The target was a zinc/iron-chelating domain-containing protein from Alphaproteobacteria, possibly a single domain of it. Its binding site comprised a partly hydrophobic helical surface and neighbouring loops rich in polar and charged residues.

Target sequence: MSKFDYDCSKCAAICCIALKFRKIDQFPYDKEQGERCRHLNDKNGCTIHNELEQHSCQSCIKFSCYGAGPHIIKCYSKTDWQNDPELTEELYDKFLFLMAMFKVAHVTEQALINKGLNPKGLLKDFFKMVATRQKIPKVSDHENSNVFTESWNKKMRDWISKNA

Starting minibinder, 72 residues: FFQFVDPDDYLDEVKGMSDEEKEQFLRDLIREVIDERGLSEEDYKSWADEDVVKNKVYAFKLLQKLREALNS

The two are predicted to dock like this:
């Protein structure tokens, strides 16, 4: 099983809280960042999960964080982030960056497997780069987000040069 | 739309663009959808959030570099 196959039961429903919803973006209603989705129960489960098509929730059907949610929650597991507004905002900001990078890592893994390669070592390097919350840049920190992006590009290209 | 825009779907469209051109491509795409649906300027500003747009550009750049590395 790919490390990008994820288990939402191990996530504090961060995508349903951290994401801004707009009906135009095919979410079920308009929601601001940080507001819990009205369909979340007390156990962070979606009460309409089996009925998403009937509720016109195409974005919820199509959405995948590729495991970024469970990952960032684990990075904050030693904190009381939910009772700390600054840590909560930091977590949301880093989660947005992380979603993009997890998507990139997933696509990269699939492309390399499709070429008959085994990218296990490269992906271990990816997870080292995101191993702690301190290593994950905020999406609003454009300089450090760019530095992270360039660092991953170098690792990816160097690995491909040696293994392809 | 902008939250779940798949960068992999637009790689051919943004090939050869600078970072600033990729940003403008995304803003133009968002503007087109906003105008087609008769939505407000406030909706446009929400969708075209600078941090979200730049984050998508990072993904474009990384996926383009992957494609180049696999073709060389």
């Amino acid at each position: 099983m790919s490390k990008f196959d994820y288990d939402c039961s191990k996530c504090a429903a961060i995508c349903c809280i951290a994401l801004k919803f707009r009906k135009i973006d095919q979410f079920p209603y308009d929601k601001e960042q940080g507001e819990r989705c009205r369909h979340l129960n007390d156990k962070n489960g979606c009460t309409i999960h089996n009925e998403l098509e009937q509720h016109s929730c195409q974005s919820c059907i199509k959405f995948s964080c590729y495991g970024a949610g469970p990952h960032i929650i684990k990075c904050y597991s030693k904190t009381d982030w939910q009772n700390d507004p600054e840590l909560t905002e930091e977590l949301y900001d880093k989660f947005l960056f992380l979603m993009a990078m997890f998507k990139v890592a997933h696509v990269t893994e699939q492309a390399l497997i499709n070429k008959g390669l085994n990218p296990k070592g490269l992906l271990k390097d990816f997870f080292k780069m995101v191993a702690t919350r301190q290593k994950i840049p905020k999406v609003s920190d454009h300089e450090n987000s760019n530095v992270f992006t360039e660092s991953w590009n170098k690792k990816m290209r160097d690995w491909i040069s040696k293994n392809a | 739309f902008f939250q779940f825009v798949d960068p992999d779907d637009y790689l051919d469209e943004v090939k050869g663009m600078s970072d600033e051109e990729k940003e403008q491509f995304l803003r133009d795409l968002i503007r087109e959808v906003i105008d087609e649906r008769g939505l407000s300027e406030e909706d446009y500003k929400s969708w075209a959030d600078e941090d979200v747009v730049k984050n998508k550009v990072y993904a474009f750049k990384l996926l383009q570099k992957l494609r180049e590395a696999l073709n060389s």

All structures and binding outcomes were computed rather than measured, so each is a prediction based on a modelled interface.

In the starting complex, binder helix 4 lay along the target's helices. Its L62, L63, L66 and L70 met a nonpolar stretch including target V104, V107, W152 and M156, while its N55 and Y58 sat beside target F97. Binder F4, R37, L39 and W47 gathered around the target loop bearing I24 and D25. Each design was made from, and compared with, the best so far, termed the reference. All mutations were in the binder.

## Design 1: K65→S

K65→S, in helix 4, gave a predicted gain in binding and was carried forward. Lysine had rested against target N153, whereas serine hydrogen-bonded to N153 and R157, with a backbone hydrogen bond to R157 as well. Binder E68 also formed a salt bridge with target R157, and binder W47 and K61 gained hydrogen bonds to target D25 and N146, respectively, although some packing elsewhere was lost. Removing a long, positive side chain probably made the arginine easier to approach.

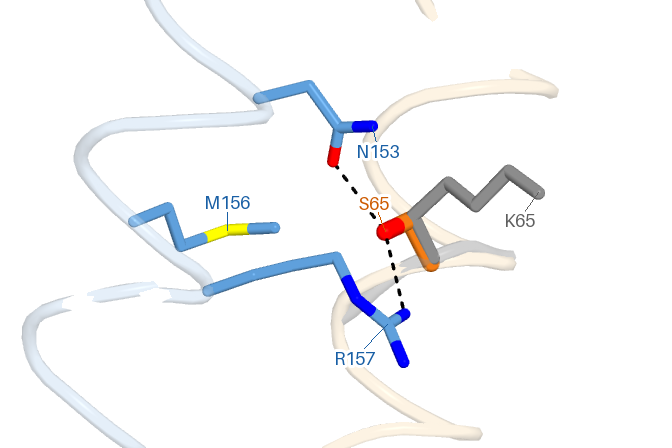
K65→S beside target N153, M156 and R157, with the old side chain in gray, the new one in orange and target residues in blue. Here and below, any dashes link polar atoms that lie close in one sampled model; the text counts only contacts that most of the models share.

## Design 2: R37→M/Y58→K

With R37→M in helix 2 and Y58→K in helix 4, the design was less likely to bind, by the model, and was set aside. Methionine still touched target I24 but lacked arginine's hydrogen bond to its backbone. Lysine reached most of tyrosine's partners, including target H142 and T149, but not F97. Binder N55 also lost its bond to the target L96 backbone. Either mutation could have been responsible.

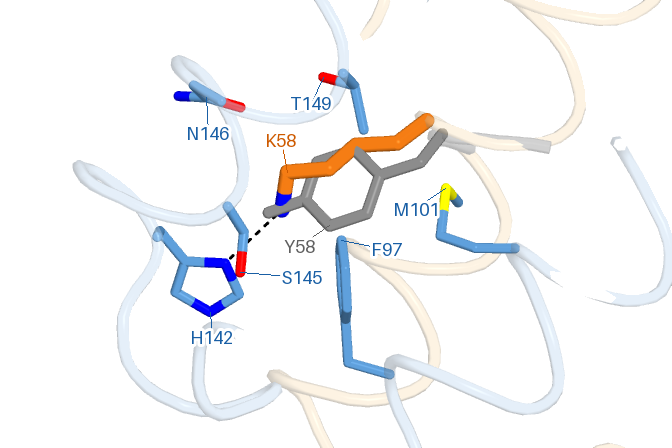
Y58→K with target F97, M101, H142, S145, N146 and T149.

## Design 3: I30→A

I30→A, in helix 2, left predicted binding about the same, and the reference stood. Isoleucine had no steady target contact, and alanine only grazed target I24. Binder F1 and Q3 picked up contacts along that target loop, while binder R37, S46 and W47 gave some up. These changes may have cancelled out.

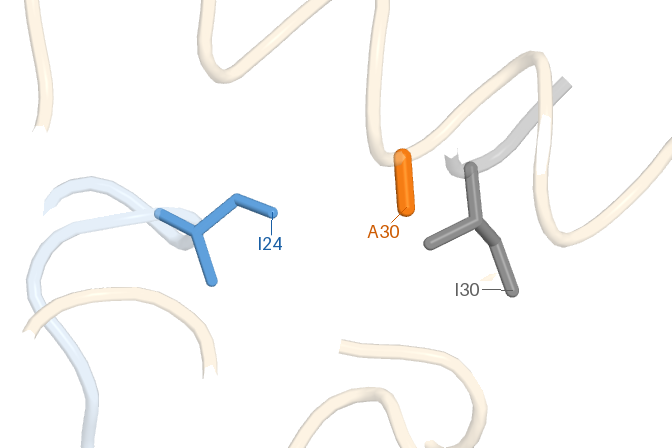
I30→A near target I24.

## Design 4: I34→V

The model registered essentially no change for I34→V, in helix 2, which was not retained. Neither side chain held a steady contact with the target, so this small trim apparently cost the interface little.

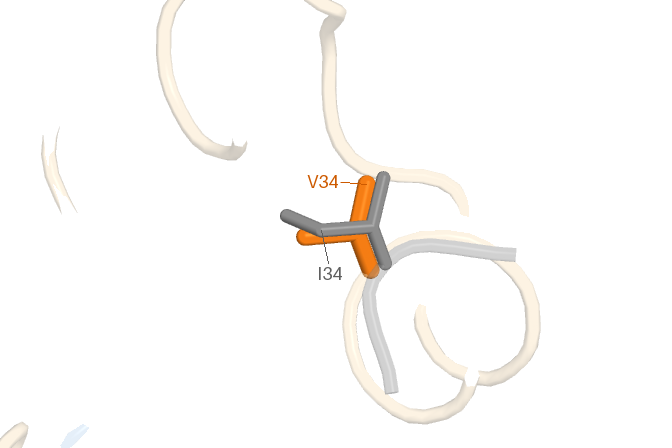
I34→V, with no target residue close enough to be drawn.

## Design 5: V5→I

V5→I, in the binder's N-terminal loop, was predicted to be neutral and was left out. Isoleucine added a little hydrophobic bulk but, like valine, found no lasting partner on the target.

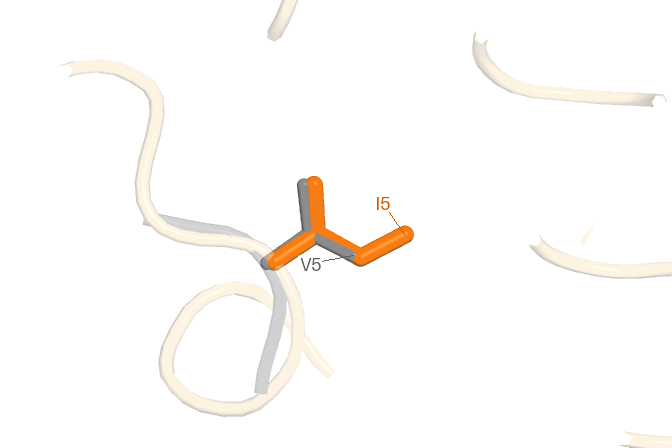
V5→I, with no target residue within drawing distance.

## Design 6: N55→V/Y58→T

The helix 4 pair N55→V/Y58→T produced a predicted loss and was dropped. Valine lay against target F97 and V139, but its nonpolar side chain could not replace asparagine's hydrogen bond to the target L96 backbone. Threonine, far shorter than tyrosine, kept only target T149, leaving F97, H142, S145 and N146. Farther away, binder W47 lost contacts with target I24 and D25, while binder D43 gained a salt bridge to target R22. The effects of the two mutations could not be separated.

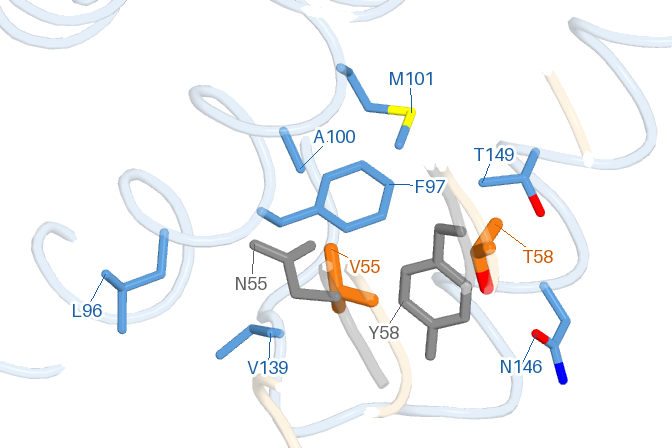
N55→V/Y58→T with target L96, F97, A100, M101, V139, N146 and T149.

## Design 7: F2→Y

Adding a hydroxyl through F2→Y, in the N-terminal loop, made no appreciable difference to the prediction, and the reference was kept. Neither ring engaged the target steadily. The hydrogen bond from binder K61 to target N146 disappeared, suggesting that it mattered little.

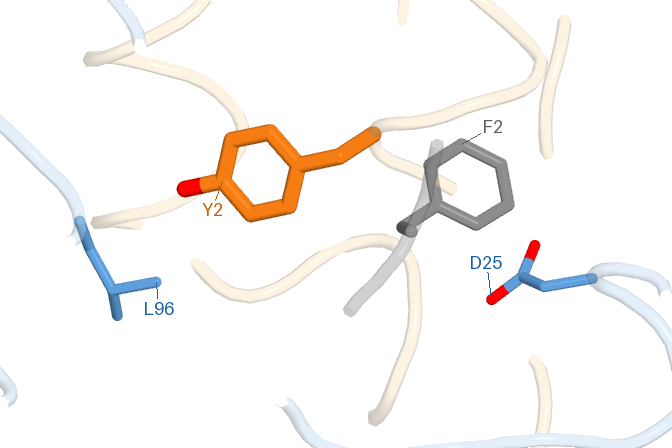
F2→Y near target D25 and L96.

## Design 8: F1→M/K54→Q

F1→M/K54→Q, at the N-terminus and in helix 4, was about as likely to bind as the reference, by the model, and was not adopted. Methionine, like phenylalanine, merely brushed target D25. Glutamine preserved lysine's packing against target H142, a contact that thus seemed not to need a positive charge. Binder W47 lost its hold on target D25 without an evident net penalty.

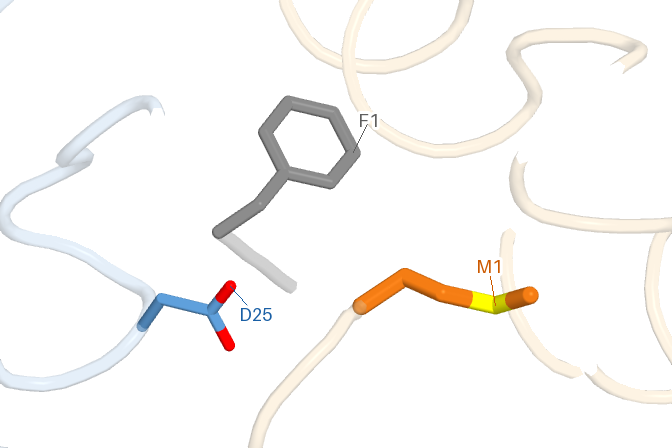
F1→M near target D25, with the old binder laid onto the new pose.

## Design 9: F1→M/D8→E

Combining F1→M with D8→E, in helix 1, brought a predicted gain, and both mutations entered the reference. Whereas phenylalanine had skimmed target D25, methionine settled against target M99. Aspartate had scarcely reached target K103 and V107, but glutamate, longer by a methylene, packed against V107. Improved nonpolar contact plausibly outweighed the lost hydrogen bond between binder W47 and target D25. Neither mutation was tested alone, so the gain belonged to the pair.

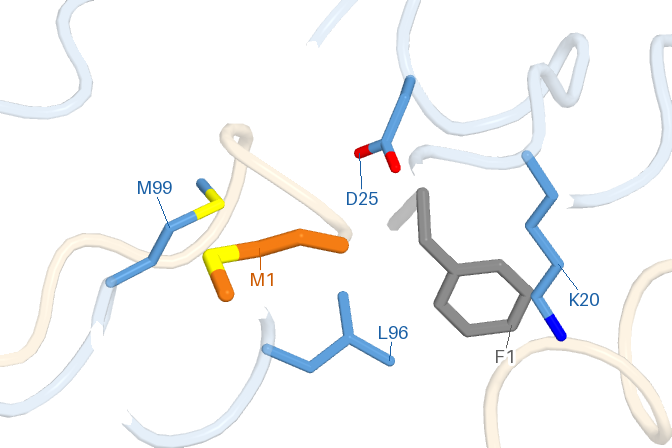
F1→M with target K20, D25, L96 and M99.

## Design 10: L63→F/L66→Y

A predicted loss followed L63→F/L66→Y in helix 4, so both leucines stayed. Phenylalanine met the same target residues as L63, namely V104 and V107. Tyrosine kept target M156 but exchanged T108 for V107 and A111. The contacts alone did not explain the loss, though bulky, rigid rings may fit less well than leucine between closely packed helices.

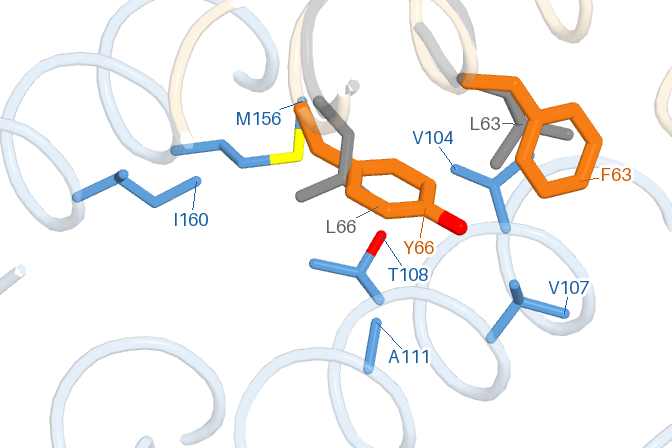
L63→F/L66→Y with target V104, V107, T108, A111, M156 and I160.

## Design 11: E50→S

Predicted binding held steady with E50→S, in helix 4, which was not taken forward. Glutamate had leaned on target H142, and the shorter serine made no steady contact. That interaction appeared dispensable, perhaps because binder D51, K54 and Y58 also engaged this histidine.

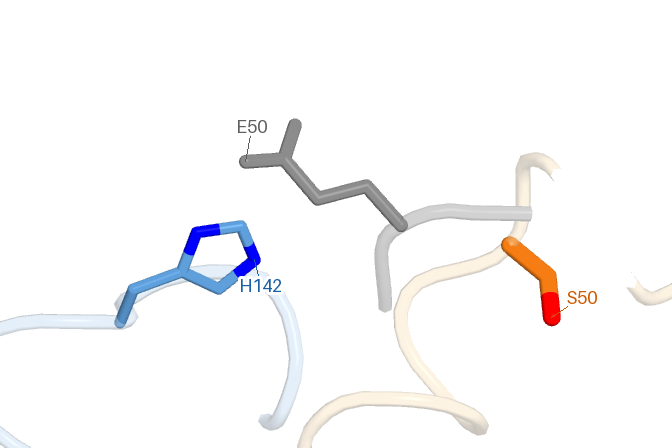
E50→S beside target H142.

## Design 12: E50→K

The charge reversal E50→K was neutral in the model, leaving the reference in place. Lysine lay against target H142 as glutamate had, and binder L66 added a contact with target V107. Together with the serine variant, this suggested little charge preference at position 50.

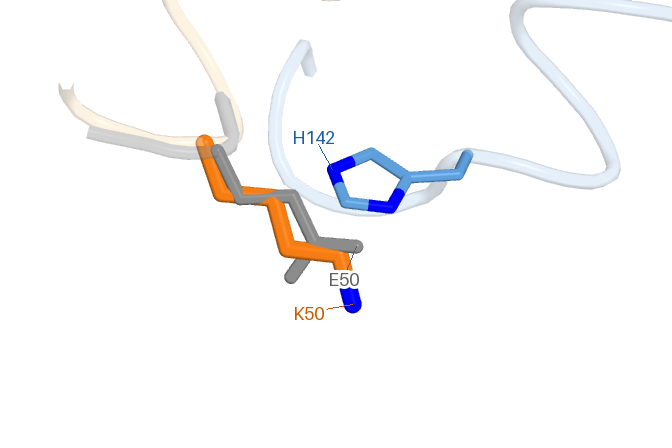
E50→K beside target H142.

## Design 13: I34→M/Y58→N

I34→M/Y58→N, in helices 2 and 4, made binding less likely, by the model, and was discarded. Position 34 touched target I24 only marginally before and after. Asparagine hydrogen-bonded to target N146 and T149, but lost tyrosine's packing against F97, S145 and N146 and its bond to the H142 backbone. New hydrogen bonds may have been a poor substitute for the ring's surface, although an effect of I34→M within the binder could not be excluded.

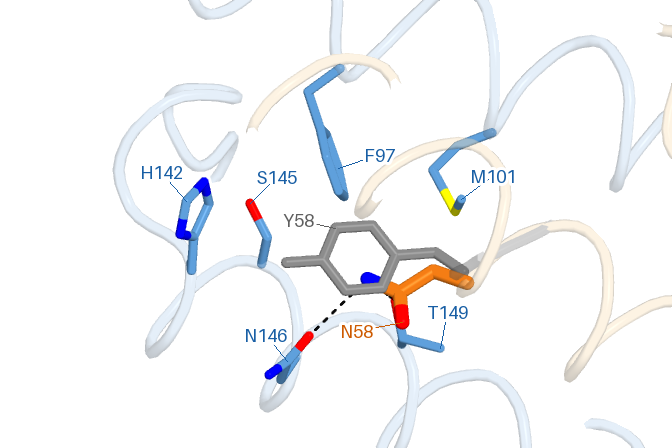
Y58→N with target F97, M101, H142, S145, N146 and T149.

## Design 14: E50→F/N55→M

For E50→F/N55→M, both in helix 4, the model predicted a loss, and neither was kept. Position 50 switched from target H142 to K20. Methionine touched target A100 and V139 but gave up the hydrogen bond to the L96 backbone, as valine had in design 6. Since position 50 had tolerated other residues, that missing bond was a plausible cause, but phenylalanine was never tested there alone.

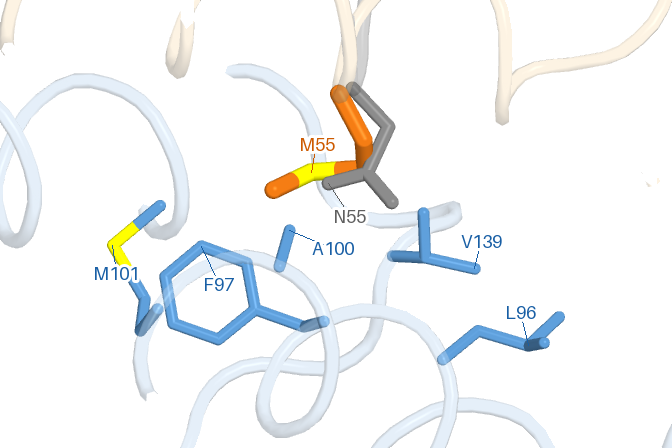
N55→M with target L96, F97, A100, M101 and V139.

## Design 15: Y58→H

Y58→H, in helix 4, yielded neither a predicted gain nor a loss, and tyrosine was retained. Histidine preserved the packing against target F97, S145, N146 and T149, and hydrogen-bonded to T149 instead of the H142 backbone. Lysine, threonine and asparagine had all lost contact with target F97, so an aromatic ring seemed more important here than any particular hydrogen bond.

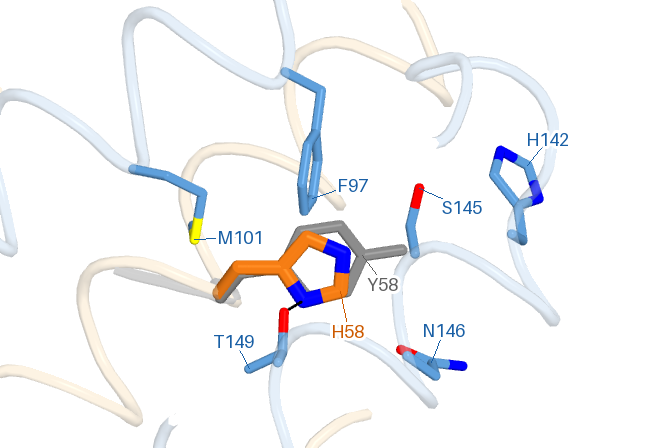
Y58→H with target F97, M101, H142, S145, N146 and T149.

## Design 16: I30→A

I30→A in helix 2, now on a reference containing F1→M/D8→E, gave a predicted gain and was kept. Alanine again only grazed target I24, where isoleucine had made no steady contact. However, D43 in binder helix 3 now packed against target I24 and hydrogen-bonded to the backbone of target K23 and I24. The smaller side chain may have let the binder's helices settle differently against this loop. The contrast with design 3 suggested a dependence on background, which the contacts did not fully explain.

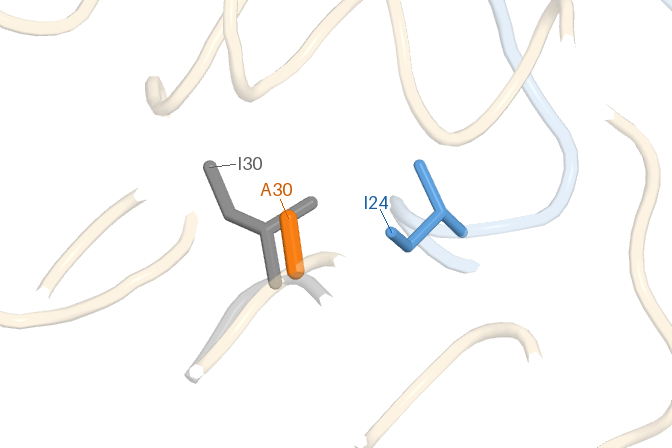
I30→A beside target I24.

## Overall best design

Design 16, carrying F1→M/D8→E/I30→A/K65→S, ranked highest and showed a large predicted gain over the start.

Final sequence: MFQFVDPEDYLDEVKGMSDEEKEQFLRDLAREVIDERGLSEEDYKSWADEDVVKNKVYAFKLLQSLREALNS

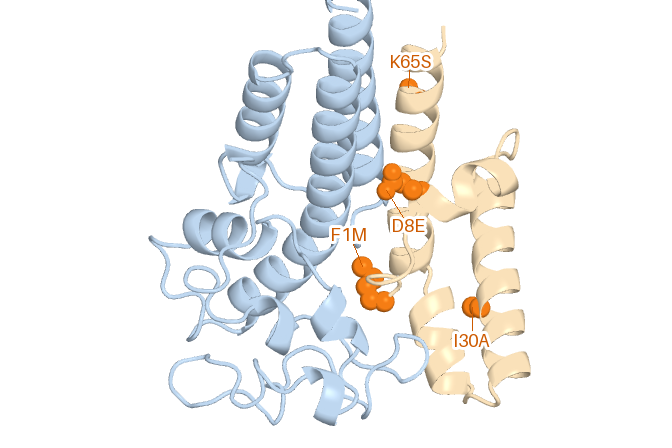
The whole final complex, with the target in pale blue, the binder in pale orange and side chains that differ from the start as orange spheres.

## What the target wants from a binder

The predictions favored an interface built on binder helix 4. Its aliphatic face, comprising L62, L63, L66, A69 and L70, covered target M101, V104, V107, L112, W152, M156 and I160. On the same helix, they favored a ring at position 58 (tyrosine or histidine) to reach target F97, asparagine at 55 to bond with the target L96 backbone, and a small, polar serine at 65 facing target N153 and R157, with binder E68 pairing with that arginine.

Around this core, the favored design placed binder M1 against target L96, and the acidic binder D6 and E8 beside target K103. Binder F4, L39, D43 and W47 held the target loop around I24 and D25, apparently helped by a small residue at position 30 in this background. Binder positions 2, 5, 34 and 50 tolerated the single mutations tried, without predicted benefit.

The predictions disfavored designs with a non-aromatic residue at 58, a nonpolar residue at 55, or aromatic rings at both 63 and 66. Each of these cautions came from paired mutations and remained an inference about the individual positions.